# Designing an antibody Fv against the toxin RelE

The surface this antibody covers on the bacterial addiction module toxin RelE combines hydrophobic strand residues with helices rich in arginine and lysine. All structures and binding changes here are computed predictions, and none is confirmed by measurement.

Target sequence: MRIISKRTLVDFWLVHAAAQRPLDEWFRFVRRAEWENSQDIKRDFASASFLGDNRVVFNIGGNKFRLIVWVNYAAQAVYIKFIGTHAEYDKIDVEKI

Starting design: VH: EVQLVESGGGLVQPGGSLRLSCAASGFTLDDYDMSWVRQAPGKGLEWVATIADDGDTTYYLDSVKGRFTISRDSSKNTLYLQMNSLRAEDTAVYYCAPDLWGDSDYWGQGTLVTVSS VL: DIQMTQSPSSLSASVGDRVTITCKASQNINGWLAWYQQKPGKAPKTLIYLANILQTGVPSRFSGSGSGTDFTLTISSLQPEDFATYFCLQAYNYLYTFGQGTKVEIK

Backbone model:
Amino acid sequence: MRIISKRTLVDFWLVHAAAQRPLDEWFRFVRRAEWENSQDIKRDFASASFLGDNRVVFNIGGNKFRLIVWVNYAAQAVYIKFIGTHAEYDKIDVEKI
Amino acid sequence: EVQLVESGGGLVQPGGSLRLSCAASGFTLDDYDMSWVRQAPGKGLEWVATIADDGDTTYYLDSVKGRFTISRDSSKNTLYLQMNSLRAEDTAVYYCAPDLWGDSDYWGQGTLVTVSS
Amino acid sequence: DIQMTQSPSSLSASVGDRVTITCKASQNINGWLAWYQQKPGKAPKTLIYLANILQTGVPSRFSGSGSGTDFTLTISSLQPEDFATYFCLQAYNYLYTFGQGTKVEIK
């Protein structure tokens, strides 16, 4: 999958150093993944949650961080919509991304 | 800080060989698709070769297939272009860049290759 | 091979003008188009990727549009620093193809 963009992840872990290793591991895995549907994602990331409209929530660094992406299967692309701490994610009342 | 430094260019006669290097710092080049792009003096940009982030899958411009070999050395964080059987039309400034599909804006300053008698 | 036809090959414009540059792909590239700016003696700089996403630090006067085969770069109000050569790139596959370039010159 082409990931849009690693810069968003780098900017986050420059502020949150504990996120660097788990986000880098997520990035390297997903960069090589060839997801065709949500079942492929669930197979690779069992704790992933699905919000509808091809939006996916990943748990990063155990339960410390949340990563929300939008997946375009036809383009084989993953768009990073949100990266934050678990507390920041809990304050999102509406699925406005 | 991200830097890409190309080197190994120079003047060479037709049929000769050169090895270009692109030393990366500030990021791990194995995480990216790495490409060589060239520009003849006063001309446009031309893609030459790509090595995918798996380090094995390679792609070449048709006119350089069989003459050029793209490779990388992970231990040195360095991309290479081995250029054999050089021709006058290979005269260009050669750049390296990660992920030409555009989410990364890191280009080297280029290295000039001149092929002439 | 995917061929990219960029037009015009050159144009003359004044500061403040709206500038439009087009690229046409020989097949549907599913929005995998980038725009680059290049000044003499310098490496290219990414302006736009995925047809319409501005690269970090690129001024908002730059915009990209299009889908399928027809793509447009627009500069809403040309500035002195925008006199350069512009290239499109298809990134749909790993056989990357640049357009021929458009030189934007001061009138």
């Amino acid at each position: 999958m082409r990931i849009i963009s690693k810069r968003t992840l780098v900017d986050f872990w420059l502020v949150h150093a504990a996120a660097q290793r788990p986000l880098d591991e997520w990035f390297r895995f997903v960069r090589r993944a060839e997801w065709e549907n949500s079942q492929d994602i669930k197979r690779d990331f069992a704790s992933a949650s699905f919000l509808g409209d091809n939006r996916v929530v990943f748990n990063i660094g155990g339960n410390k961080f949340r990563l929300i992406v939008w997946v375009n299967y036809a383009a084989q692309a993953v768009y990073i919509k949100f990266i934050g701490t678990h507390a920041e994610y809990d304050k999102i009342d509406v699925e406005k991304i | 800080e991200v830097q890409l430094v190309e080197s190994g260019g120079g003047l060479v006669q037709p049929g000769g060989s050169l090895r270009l290097s692109c030393a990366a710092s500030g990021f791990t080049l194995d995480d990216y698709d790495m490409s060589w792009v060239r520009q003849a003096p006063g001309k446009g940009l031309e893609w030459v070769a790509t090595i995918a982030d798996d380090g094995d899958t390679t792609y070449y411009l048709d006119s350089v297939k069989g003459r050029f070999t793209i490779s990388r050395d992970s231990s040195k964080n360095t991309l290479y272009l081995q250029m054999n059987s050089l021709r006058a039309e290979d005269t260009a400034v050669y750049y390296c860049a990660p992920d030409l599909w555009g989410d990364s804006d890191y280009w080297g300053q280029g290295t000039l290759v001149t092929v002439s008698s | 091979d995917i061929q990219m036809t960029q037009s015009p090959s050159s144009l003359s414009a004044s500061v403040g003008d709206r500038v439009t540059i087009t690229c046409k792909a020989s097949q549907n590239i599913n929005g995998w188009l980038a725009w680059y700016q290049q000044k003499p003696g310098k490496a290219p700089k990414t302006l736009i990727y995925l047809a319409n996403i501005l690269q970090t630090g690129v001024p908002s006067r730059f915009s990209g549009s299009g889908s399928g085969t027809d793509f447009t770069l627009t500069i809403s109000s040309l500035q002195p620093e925008d006199f350069a050569t512009y290239f499109c790139l298809q990134a749909y596959n790993y056989l990357y193809t640049f357009g021929q370039g458009t030189k934007v010159e001061i009138k």

Numbering runs sequentially along each chain. Binder residues are marked VH or VL, and unmarked residues belong to the target. Each candidate is made from the best design so far, called the reference, and compared with it.

1. VL Q55, in CDR-L2, only grazes target R7. After VL Q55R, how well does the antibody bind? About as well as before, by prediction, so the reference stays. The arginine cannot be placed reliably, but the old contact probably offers little to lose.

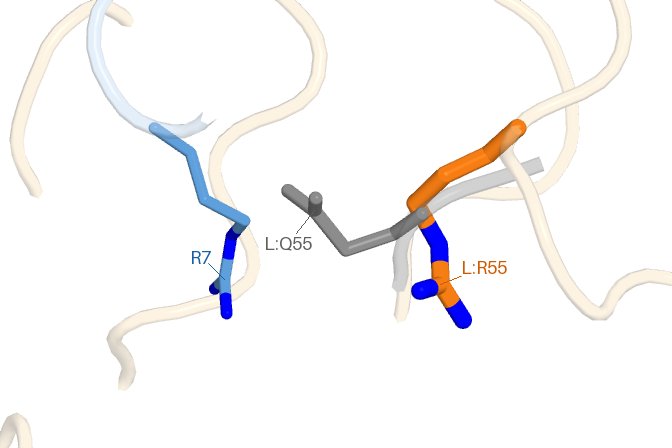
VL Q55R is shown near R7, with the old side chain gray, the new one orange and target residues blue. Here and below, any dashes link polar atoms that lie close in one sampled model; the text follows the consensus of the predictions, so the two can differ.

2. VH D33 and VH D53 form salt bridges with R31, the latter also making a backbone hydrogen bond to R32, while VL N30 brushes A74 and A75. Do VH D33S, VH D53E and VL N30G together reduce binding? Yes, they are predicted to. The new contacts are uncertain. Disturbing the acids around R31 is a plausible cause, though no mutation is isolated.

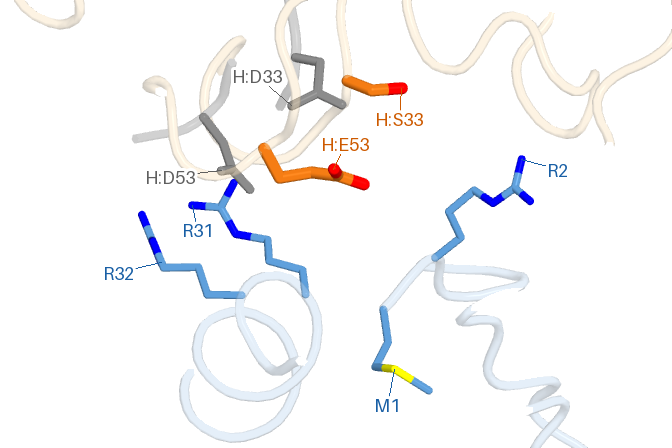
VH D53E and VH D33S are shown with M1, R2, R31 and R32.

3. This candidate pairs VH D53E, at the bridge to R31, with VL N30D, beside A74 and A75. Does it bind less well than the reference? Yes, the model says less well, without settling on a geometry. Glutamate keeps the charge, so its extra length may fit poorly, or the new VL acid may be responsible.

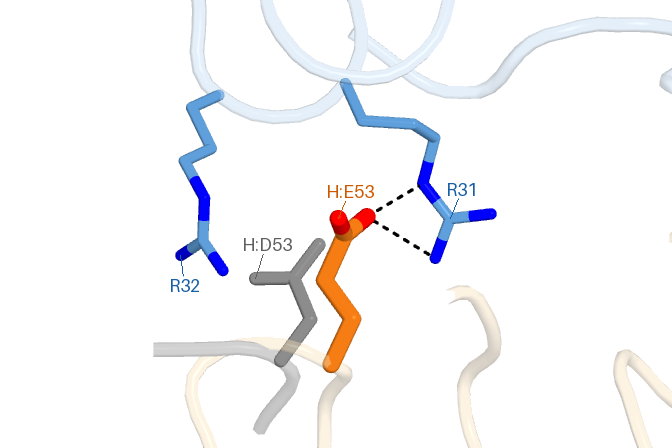
VH D53E is shown with R31 and R32.

4. VH D99, in CDR-H3, makes another salt bridge with R31. Does the VH D99Y variant hold on more tightly? Seemingly not; its predicted grip loosens. Where the ring sits is unclear, but tyrosine removes a negative charge and adds bulk, and either could hurt beside this arginine.

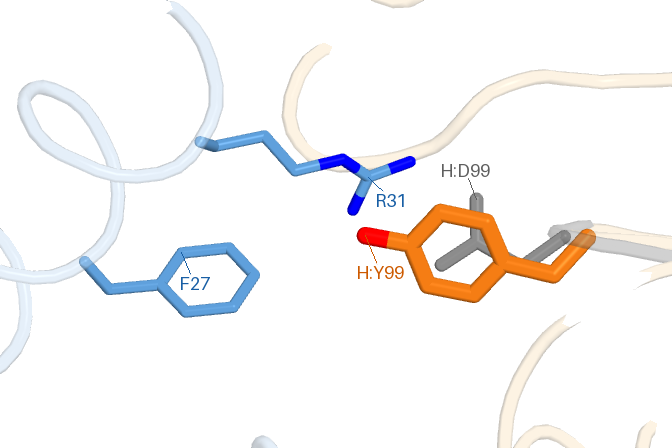
VH D99Y is laid onto the reference pose beside F27 and R31.

5. VH D30 has no lasting target contact, whereas VL W32, in CDR-L1, rests against R2, A75 and A77. What is the net effect of VH D30N with VL W32F? A net loss in computed binding. No dependable structure emerges. The smaller ring may cover less of that patch, although the two mutations cannot be separated.

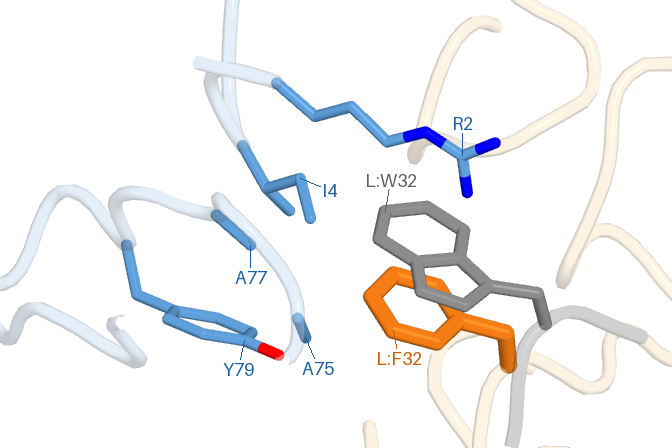
VL W32F is shown with R2, I4, A75, A77 and Y79.

6. The framework residue VL Y49 lies against I4. Would you agree that VL Y49F makes a better binder? The prediction agrees, and this becomes the reference. Phenylalanine keeps the I4 contact, so contacts alone do not explain the gain. Shedding a polar hydroxyl may suit this hydrophobic spot.

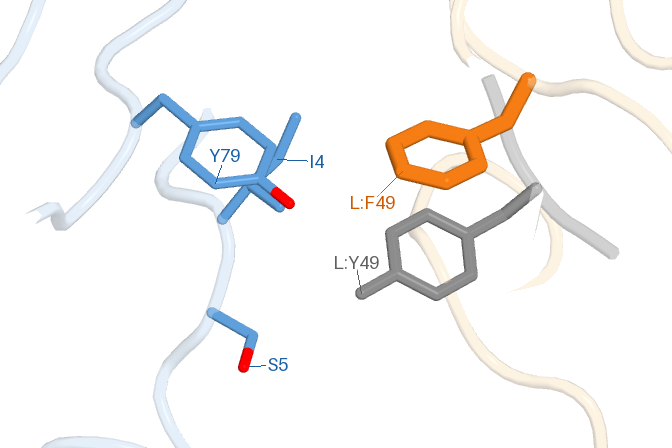
VL Y49F is shown with I4, S5 and Y79.

7. VH D53 bridges to R31, VH D103 sits against S5, and VH Y106 skims R7. After VH D53N, VH D103S and VH Y106R, how well does the antibody bind? Far less well, by prediction. The arrangement is unresolved, but removing two acids and adding an arginine probably works against such a positive surface.

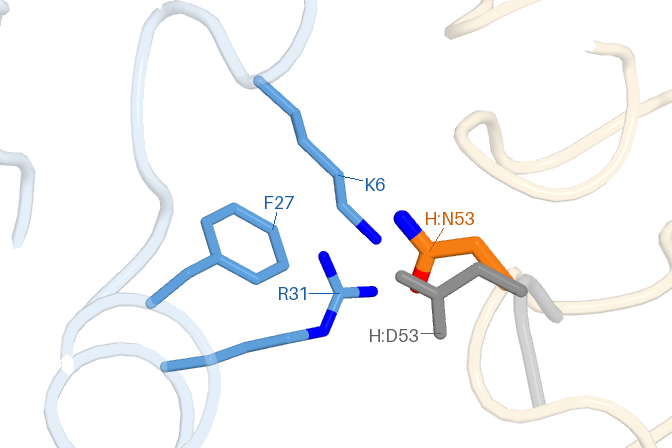
VH D53N is laid onto the reference pose beside K6, F27 and R31.

8. VL F49 touches I4. Does VL F49W reduce binding? Yes, modelled binding falls. Tryptophan has no well-defined placement, and its double ring may be too large for this position.

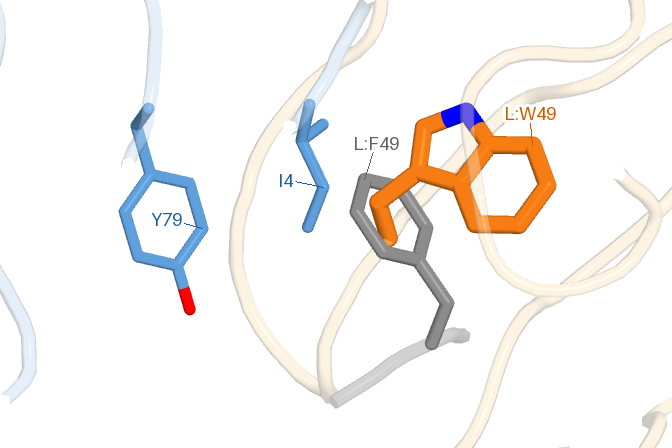
VL F49W is shown with I4 and Y79.

9. VH Y32 and VH S104 lack steady target contacts, and VL A91 makes a backbone hydrogen bond to R2. Does the variant with VH Y32L, VH S104D and VL A91S bind less well? No, it is predicted to bind better, and all three mutations carry forward. VH L32 nestles against K6 and F27, VH D104 lightly touches S5, K6 and R7, and VL S91 keeps the backbone bond. VH Y106 also settles onto R7. New hydrophobic contact and complementary charge may both contribute.

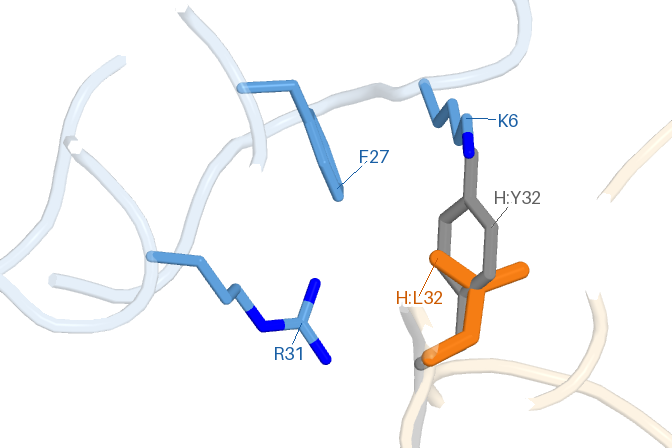
VH Y32L is shown with K6, F27 and R31, the old binder laid onto the new pose.

10. VL W32 covers R2, A75 and A77. Does the VL W32Y variant hold on more tightly? Seemingly not; its computed grip loosens greatly. The tyrosine's contacts cannot be assigned, but this single mutation suggests that the patch needs tryptophan's broad ring, consistent with candidate 5.

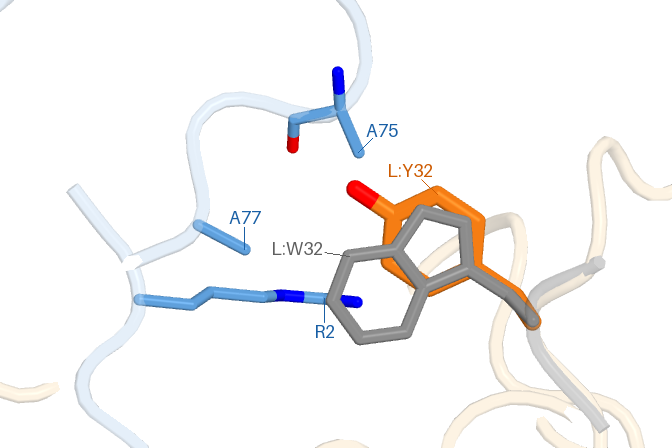
VL W32Y is laid onto the reference pose beside R2, A75 and A77.

11. VH Y106, in CDR-H3, leans on R7. What is the net effect of VH Y106W? A predicted gain in binding, giving a new reference. Tryptophan reaches V10 as well as R7, and VH D104 gains a hydrogen bond to S5. The larger ring probably helps by covering more of the helix.

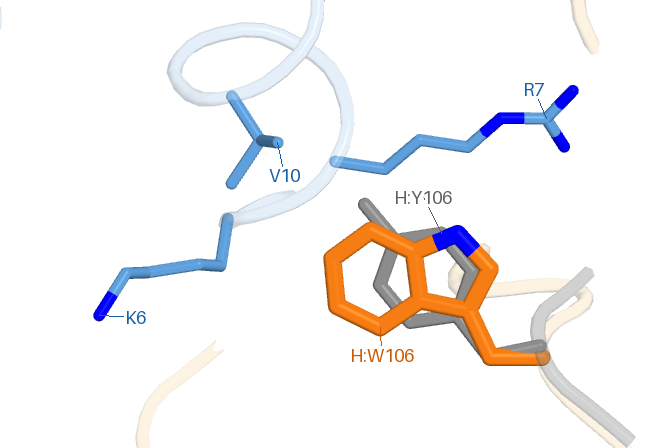
VH Y106W is shown with K6, R7 and V10.

12. VH D33, VH D53 and VH D99 all pair with R31. Would you agree that VH D33N, VH D53L and VH D99L together improve binding? The prediction disagrees: binding is far worse. No trustworthy pose results, but none of these neutral replacements can form a salt bridge, which likely explains the loss.

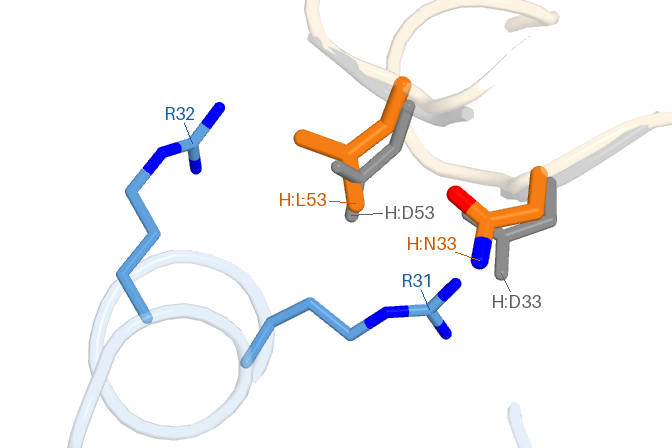
VH D53L and VH D33N are laid onto the reference pose beside R31 and R32.

13. VH L32, in CDR-H1, contacts K6 and F27. After the reversion VH L32Y, how well does the antibody bind? Much less well, the model indicates. Tyrosine only brushes K6 and R31. VH D103 loses its I4 contact, and VH D104 loses hydrogen bonds to S5 and the R7 backbone. A new backbone hydrogen bond from VH D31 to R31 and contact between VL L50 and Y79 do not compensate. This isolates the leucine's value: it seems to fit where tyrosine cannot, letting CDR-H3 seat closely.

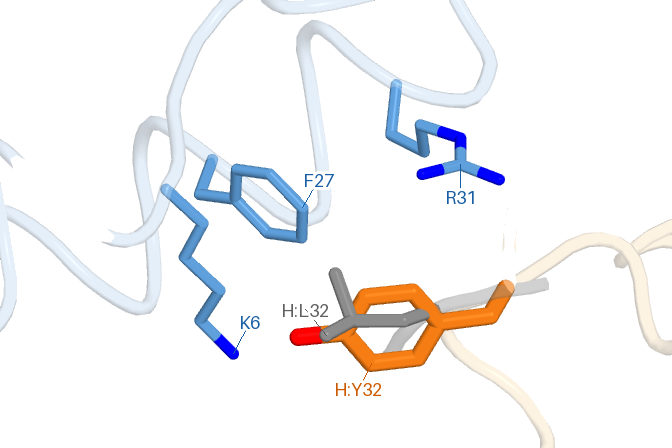
VH L32Y is shown with K6, F27 and R31.

14. VH D56, in CDR-H2, makes no persistent contact, while VH D103 touches I4 and hydrogen-bonds to S5. Do VH D56G and VH D103N reduce binding? No, they increase predicted binding, and both are kept. VH G56 still has no steady partner, and VH N103 retains the S5 bond without the I4 contact. These contacts do not explain the gain, and neither mutation can take sole credit.

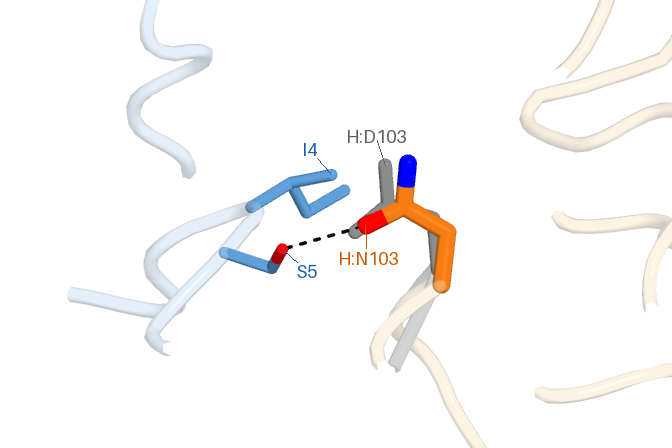
VH D103N is shown with I4 and S5.

15. VL F49 now lies against both I4 and Y79. Does the VL F49L variant bind less well? No, it is expected to bind about as well, so the reference stays. Leucine scarcely reaches I4, and hydrogen bonds from VH N103 to S5 and from VH D104 to the K6 and R7 backbone disappear. VL Q55 gains a hydrogen bond to Y79, which may partly offset these losses.

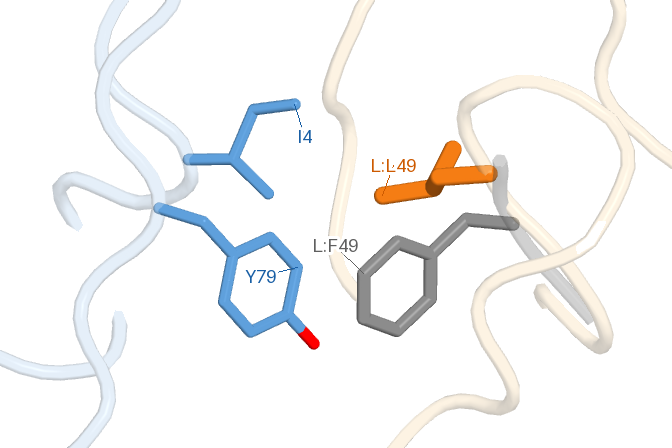
VL F49L is shown with I4 and Y79.

The best design is candidate 14, predicted to bind far better than the start, with a confidently modelled interface. It carries VH Y32L, VH D56G, VH D103N, VH S104D, VH Y106W, VL Y49F and VL A91S.

Final design: VH: EVQLVESGGGLVQPGGSLRLSCAASGFTLDDLDMSWVRQAPGKGLEWVATIADDGGTTYYLDSVKGRFTISRDSSKNTLYLQMNSLRAEDTAVYYCAPDLWGNDDWWGQGTLVTVSS VL: DIQMTQSPSSLSASVGDRVTITCKASQNINGWLAWYQQKPGKAPKTLIFLANILQTGVPSRFSGSGSGTDFTLTISSLQPEDFATYFCLQSYNYLYTFGQGTKVEIK

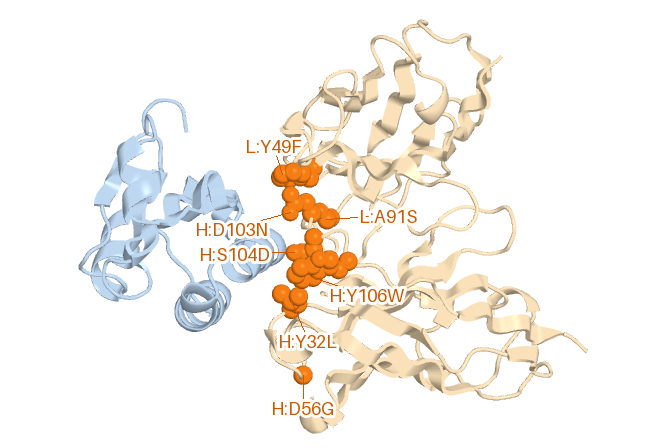
The whole final complex shows the target in pale blue, the binder in pale orange and side chains that differ from the start as orange spheres.

For this target, the predictions favor acids facing its basic helices. VH D33, VH D53 and VH D99 surround R31, VH D31 pairs with K6 and R28, and VH D104 hydrogen-bonds to the backbone of K6 and R7. VH N103 and VL S91 add hydrogen bonds to S5 and R2, though their separate worth is untested.

They also favor hydrophobic side chains sized to each site: leucine at VH 32 against K6 and F27, tryptophan at VH 106 over K6, R7 and V10, and tryptophan at VL 32 across R2, I4, A75 and A77. VL 49 suits phenylalanine, with leucine about equal. VH W101 and VL L50, never varied, complete the cover over I4.

The changes they disfavor are stripping acids from around R31, shrinking the ring at VL 32, and putting tyrosine at VH 32 or either tyrosine or tryptophan at VL 49.